Client: A phenylalanine on one of the target's helices lies among arginines and a glycine-rich loop. Which proteins are we pairing?

Consultant: The target is an acylphosphatase from Lactobacillaceae: MQSINLKVTGTVQGVGFRFSTLQLARKFNLTGFVANESDGSVYIEAQGAEADLEQFATAIKHSPSPFARINQVTINQQPNQPFTNFDIR

Client: And here is our starting 92-residue minibinder: MSRRERKRDLRRFRRLERRMERYLRIISRLIRRAKRKGLKELARALRQLRKMFDELKEEFEKDGDVDLWEAVFEELAVIAAKLIWEFKERNQ

In silico complex, binder last:
């Protein structure tokens, strides 16, 4: 069980990115959330098996939404959280 | 859950369902029009958007979480508005 957070910059709000992220998280059985930030970025916390998180992060870097353009993805490890599902916030 | 709350939830569910179906019809018509006008990149974008609306509808029908899926729908509707505007600009 590993927990990470991701900050995603680019053209990532209003482009179906959060929905695509939710679908991706469910595919890999991850818990956590995805949220739009006031600075125009998208913030994600994702928790699950290390191999699943690696696949998730790779998919995020290649954009899960055809309408989004990714500039940068910053990833950090974090302590495990009491997540039970994956939400859009 | 009170009787009034159940009725409100059912009305919200049916309203969202009808809005999703309306957008799918609009997008499908615009795909055909964009193809006829030779707007291949716009037609491809519209097909990608239709796929996302289809997937949203499937998720909505599975769990009926109106709050979650209405939020997702509104984001996709913004994309639809942008593509509709682009069609009007390029098509005069």
């Amino acid at each position: 069980m590993q927990s990470i957070n991701l900050k995603v910059t680019g053209t990532v709000q209003g482009v179906g990115f959060r929905f695509s992220t939710l679908q991706l998280a469910r595919k890999f059985n991850l818990t956590g959330f995805v949220a739009n930030e006031s600075d125009g970025s998208v913030y994600i916390e994702a928790q699950g098996a290390e191999a699943d998180l690696e696949q998730f992060a790779t998919a995020i870097k290649h954009s899960p939404s055809p309408f989004a353009r990714i500039n940068q993805v910053t990833i950090n490890q974090q302590p495990n959280q009491p997540f039970t599902n994956f939400d859009i916030r | 859950m009170s009787r009034r709350e159940r009725k409100r939830d059912l009305r919200r569910f049916r309203r969202l369902e009808r809005r999703m179906e309306r957008y799918l019809r609009i997008i499908s018509r615009l795909i055909r029009r964009a193809k006829r006008k030779g707007l291949k990149e716009l037609a491809r974008a519209l097909r990608q958007l239709r796929k996302m609306f289809d997937e949203l509808k499937e998720e909505f029908e599975k769990d009926g979480d109106v709050d979650l899926w209405e939020a997702v729908f509104e984001e996709l509707a913004v994309i639809a508005a942008k593509l509709i505007w682009e069609f009007k600009e390029r098509n005069q």

Consultant: That phenylalanine is the target's Phe19. All structures and binding changes here are computed, with nothing measured at the bench. Each round mutates the template, our best binder so far, and is compared with it.

Client: Take Glu55 to Met, Val72 to Phe and Glu75 to Thr. Glu55 hydrogen-bonds to target Gln23, Val72 touches Phe19, and Glu75 engages Arg18 and the Gly14–Gly16 backbone.

Consultant: Predicted binding is much worse, with no reliable placement. Losing two acidic contacts while crowding Phe19 could be responsible.

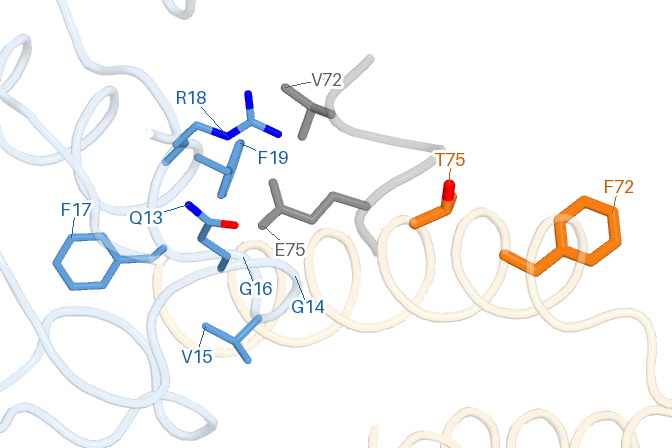
Glu75 to Thr and Val72 to Phe near target Arg18 and Phe19, with old side chains gray, new ones orange and target residues blue. Only one of the repeated predictions is pictured each time, with dashes for its possible hydrogen bonds; only those that persist from model to model count as bonds in the text.

Client: What about Leu49 to Met, Leu56 to Thr, Glu75 to Asp and Ile79 to Thr? Leu49 meets target Phe67, Leu56 Phe19, Glu75 Arg18, and Ile79 Val15 and Phe67.

Consultant: This is predicted to bind much worse. Asp75 keeps the salt bridge and Thr79 adds backbone hydrogen bonds, but threonines may cover the target's phenylalanines poorly.

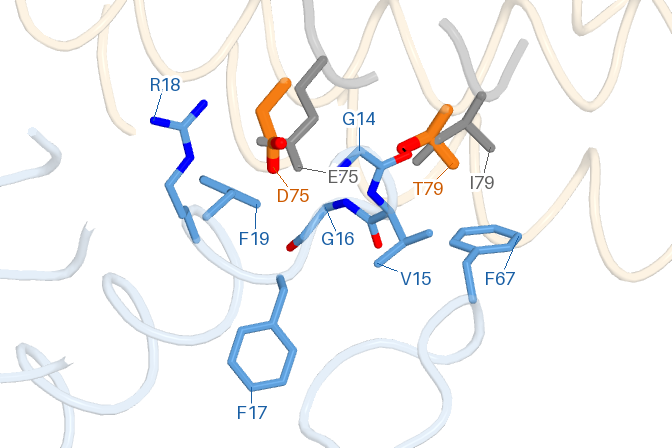
Glu75 to Asp and Ile79 to Thr beside target Gly14–Phe19 and Phe67.

Client: Try Leu49 to Ile and Ile79 to Trp, both at target Phe67, Glu55 to Gln at Gln23, and Leu56 to Trp at Phe19.

Consultant: The prediction is about level, so the template stays. Trp79 spreads over the target's Gly14–Gly16 loop, while Ile49 loses contact and Trp56 only grazes Phe19. Gains and losses may cancel.

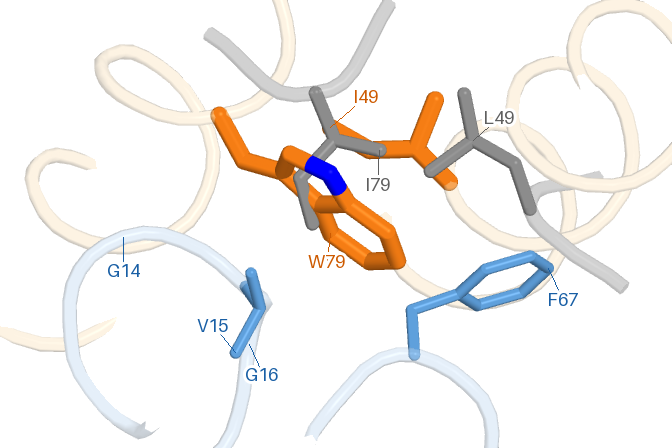
Ile79 to Trp and Leu49 to Ile with target Gly14–Gly16 and Phe67.

Client: And Glu55 to Asp with Glu75 to Gln, the partners of target Gln23 and Arg18?

Consultant: Much worse binding is predicted, without a dependable pose. Glutamine cannot form a salt bridge, though shortening binder residue 55 may matter too.

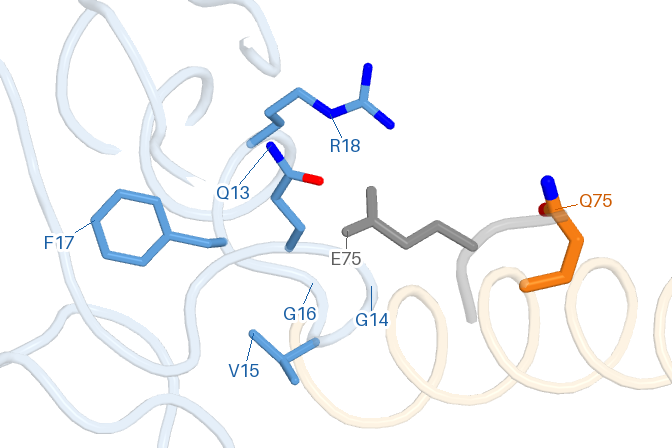
Glu75 to Gln beside target Gln13–Arg18.

Client: Consider Gln48 to Phe, Leu49 to Tyr, Glu55 to Val and Lys82 to Leu. They touch target Pro66, Phe67, Gln23 and, faintly, Gly14, respectively.

Consultant: The modelled binding is far worse, and the binder's position uncertain. Simply adding hydrophobic side chains seems insufficient.

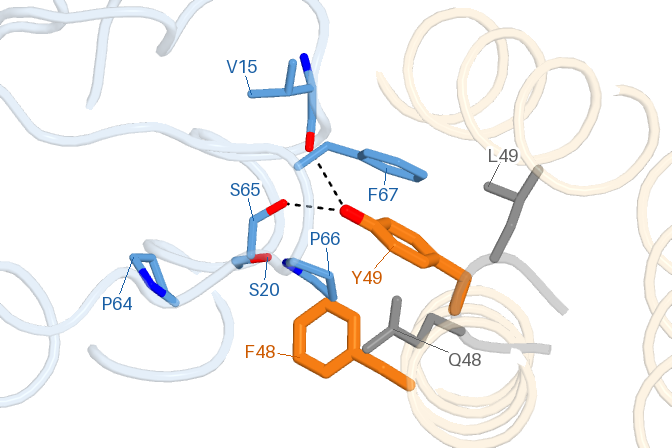
Leu49 to Tyr and Gln48 to Phe near target Pro66 and Phe67.

Client: How about Gln48 to Asp, Glu75 to Asp and Lys82 to Arg, at target Pro66, Arg18 and Gly14?

Consultant: This is predicted to bind better and becomes the template. Asp48 also reaches Phe67, Asp75 keeps Arg18 but releases the loop, and Arg82 hydrogen-bonds to the Gly14 backbone. Elsewhere, binder Asp63 pairs with target Arg26. Arginine's long reach and several hydrogen-bond donors may help, but no mutation is isolated.

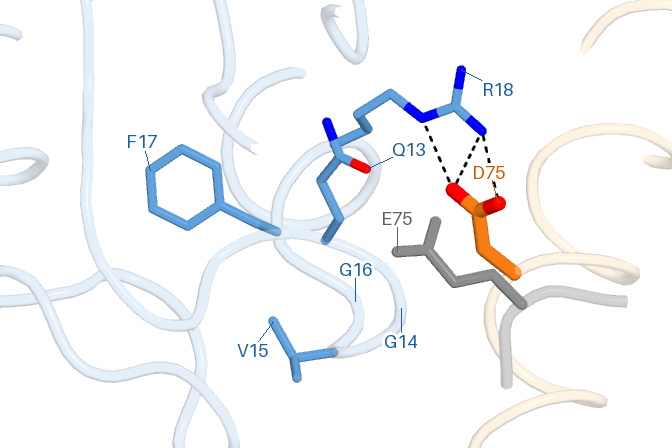
Glu75 to Asp alongside target Gln13–Arg18.

Client: Now Leu56 to Phe, at target Phe19, and Arg82 to Leu, at Gly14?

Consultant: The pair is predicted to bind much worse. Leu82 cannot supply the hydrogen bond, and although Phe56 meets Phe19, binder Met52 and Leu76 leave it, perhaps displaced by the larger ring.

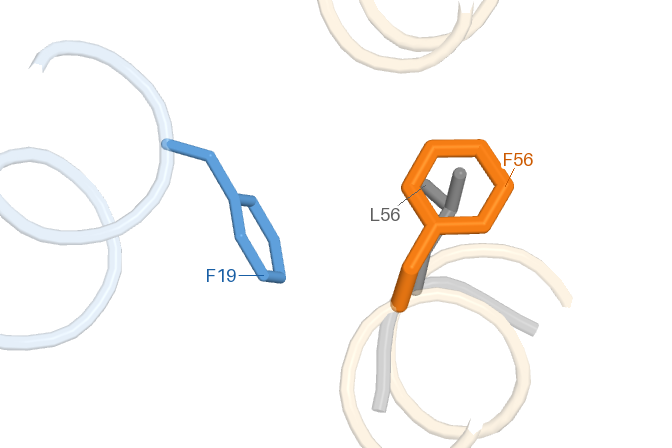
Leu56 to Phe beside target Phe19.

Client: Take Ala45 to Pro, Asp48 to Phe, Val72 to Leu and Val78 to Phe. Ala45 brushes target Phe67, Asp48 meets Pro66 and Phe67, Val72 Phe19, and Val78 skims Gly14.

Consultant: Predicted binding is worse. Leu72 adds target Ile88, but binder Leu49 loses Phe67, and Trp69 loses Leu22 and Arg26. Proline may distort the binder's second helix.

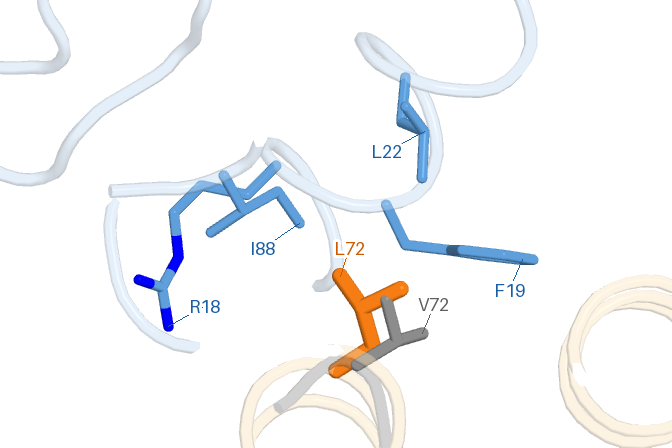
Val72 to Leu among target Arg18, Phe19, Leu22 and Ile88.

Client: What of Ala45 to Leu, near target Phe67, Leu56 to Arg and Leu76 to Glu, both on Phe19, and Arg82 to Lys, at Gly14?

Consultant: That is expected to bind much worse, with no trustworthy pose. Burying charges against Phe19 is probably costly.

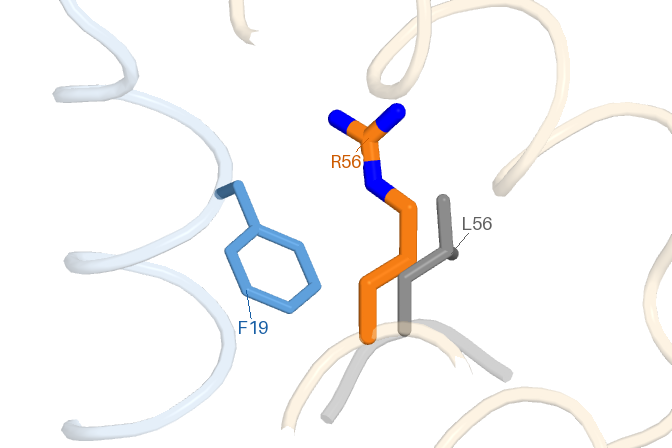
Leu56 to Arg next to target Phe19.

Client: Try Leu56 to Ile, Asp63 to Pro and Ile79 to Thr. They contact target Phe19, Arg26, and Val15 with Phe67, respectively.

Consultant: Binding comes out worse in the prediction. Pro63 drops the salt bridge, and Thr79 trades Val15 for a Gly14 hydrogen bond, which apparently does not compensate.

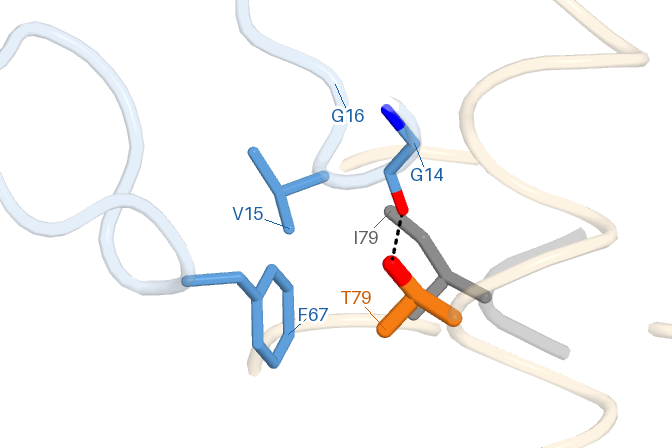
Ile79 to Thr with target Gly14–Gly16 and Phe67.

Client: And Ala45 to Leu, Leu49 to Ile, Leu56 to Ile and Leu83 to Phe? Leu56 touches target Phe19; the others meet or graze Phe67.

Consultant: Predicted binding is far worse, with no settled pose. All remain hydrophobic, so shape may be the trouble, but no contacts reveal the cause.

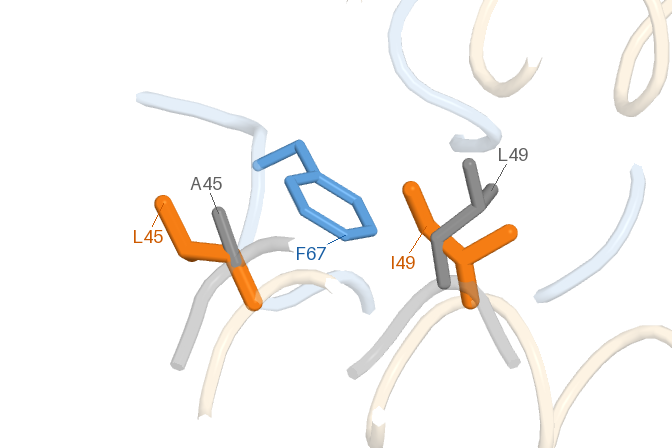
Leu49 to Ile and Ala45 to Leu around target Phe67.

Client: Consider Glu59 to Arg, Asp75 to Glu and Arg82 to Tyr, now bonded to target Arg26, Arg18 and Gly14.

Consultant: These are predicted to bind much worse, leaving the placement unclear. Arg59 would plausibly repel Arg26.

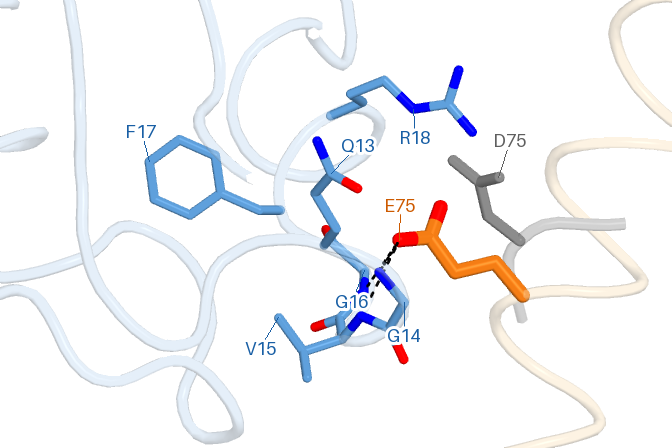
Asp75 to Glu near target Gln13–Arg18.

Client: What about Met52 to Arg, Leu56 to Thr and Glu59 to Arg? Met52 spans target Gly16, Phe19 and Phe67; Leu56 meets Phe19, and Glu59 Arg26.

Consultant: Much worse binding is expected, and no convincing pose emerges. Extra positive charge and a less hydrophobic face likely suit this site poorly.

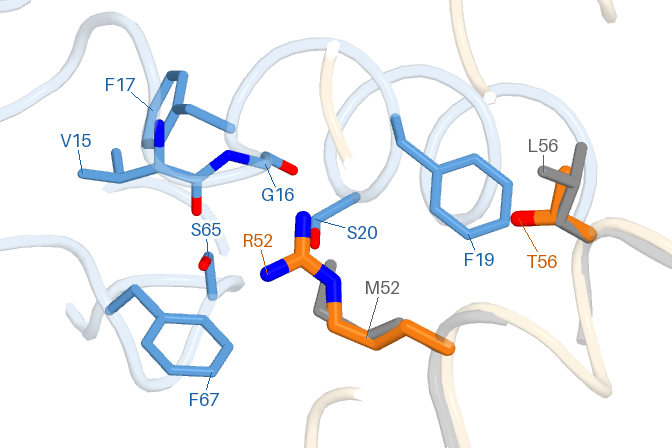
Met52 to Arg and Leu56 to Thr, overlaid on the template's pose, near target Phe19 and Phe67.

Client: Take Asp48 to Met, Leu76 to Ile, Ile79 to Leu and Arg82 to Gly, touching target Pro66, Phe19, Val15 and Gly14, respectively.

Consultant: The variant is predicted to bind far worse. The first three keep their contacts, so suspicion falls on Gly82, which loses the hydrogen bond and may loosen the third helix. Binder Leu49 also leaves Phe67.

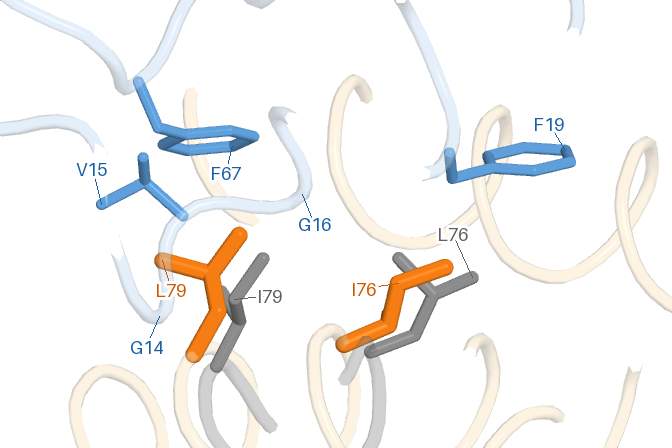
Ile79 to Leu and Leu76 to Ile near target Val15, Phe19 and Phe67.

Client: How about Ala45 to Lys, Leu56 to Met, Glu59 to Phe and Ala71 to Ile? Ala45 skims target Phe67, Leu56 meets Phe19, Glu59 pairs with Arg26, and Ala71 has no stable partner.

Consultant: Better binding is predicted, making this the template. Phe59 lies against target Phe19, Leu22, Gln23 and Arg26, Ile71 reaches Ile88, Lys45 rests on Phe67, and Met56 keeps Phe19. Broader packing may outweigh the lost salt bridge, though binder Trp69 loses its contacts.

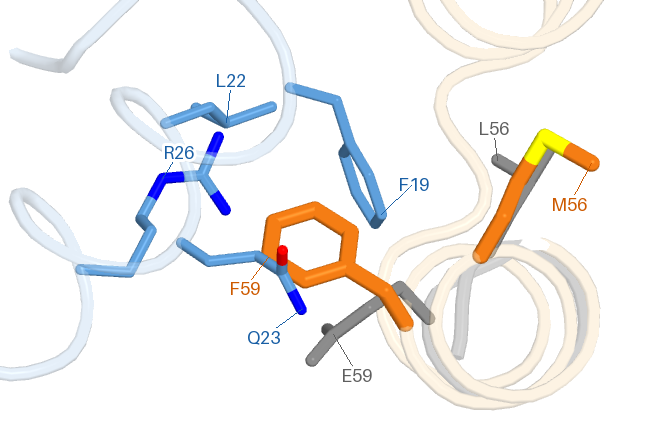
Glu59 to Phe and Leu56 to Met with target Phe19, Leu22, Gln23 and Arg26.

Client: And Asp65 to Glu with Trp69 to Met? Neither now touches the target consistently.

Consultant: This is predicted to bind better, and both carry forward. Glu65 forms a salt bridge from a binder loop to target Arg26, probably through its extra length. Met69 stays uninvolved, so the contacts leave its role unexplained.

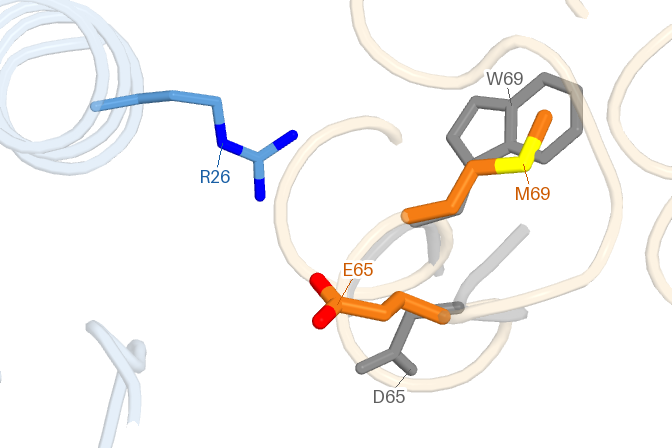
Asp65 to Glu and Trp69 to Met near target Arg26.

Client: Try Glu55 to Tyr, Met56 to Lys, Ile79 to Phe and Arg82 to Val. Glu55 meets target Gln23 and Phe19, Met56 Phe19, Ile79 Val15 and Phe67, and Arg82 Gly14.

Consultant: The prediction is much worse binding, with no reliable pose. Charge beside Phe19 and lost hydrogen bonds could both contribute.

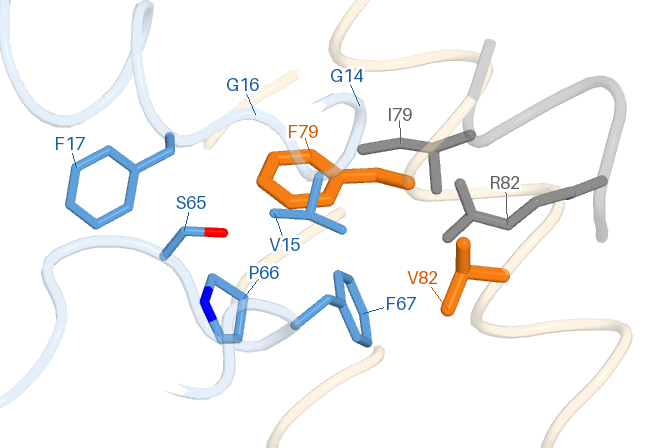
Ile79 to Phe and Arg82 to Val near target Gly14, Val15 and Phe67.

Client: What of Leu68 to Met, against target Leu22 and Ile88, and Asp75 to Gln, at Arg18?

Consultant: They are predicted to bind much worse. Met68 keeps both contacts, but Gln75 turns to Gly16 and the Phe19 backbone, and binder Glu65 loses Arg26. The two missing salt bridges are the likely cause.

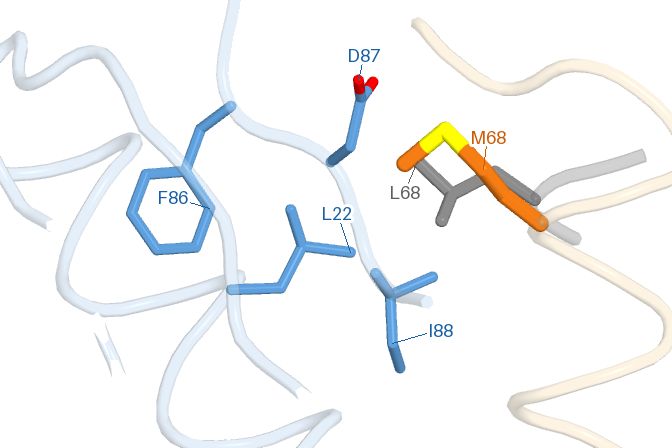
Leu68 to Met beside target Leu22 and Ile88.

Client: Which design is best overall?

Consultant: The template that gained Glu65 and Met69, predicted to bind far better than the start, in a confidently modelled complex: MSRRERKRDLRRFRRLERRMERYLRIISRLIRRAKRKGLKELARKLRDLRKMFDEMKEFFEKDGEVDLMEIVFEDLAVIAARLIWEFKERNQ

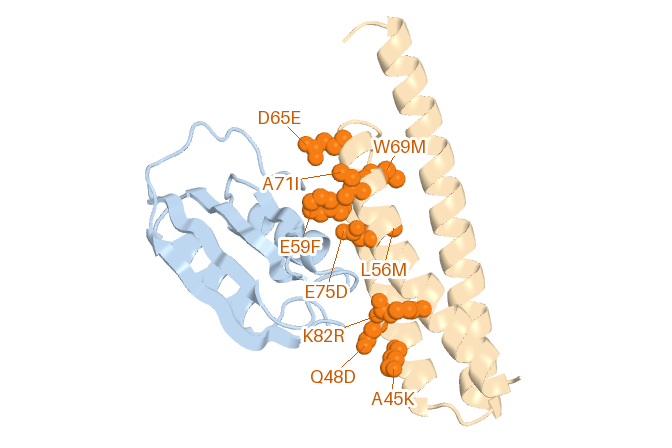
The final complex, with the target pale blue, the binder pale orange and side chains differing from the start as orange spheres.

Client: So what does this target want?

Consultant: Mutations always came in groups, so individual credit is tentative. The predictions favor hydrophobic cover for both target phenylalanines: binder Met56, Phe59 and Val72 on Phe19, and Leu49, Met52, Ile79 and Leu83 on Phe67. Binder Leu68 and Ile71 cover target Ile88.

Around that core, they favor binder acids facing the target's arginines, Asp75 for Arg18 and Glu65 for Arg26, plus hydrogen bonds from Arg82 to Gly14 and Glu55 to Gln23. They argue against neutralizing binder position 75, replacing Arg82, placing arginine at 59, or putting polar side chains at 56 and 79.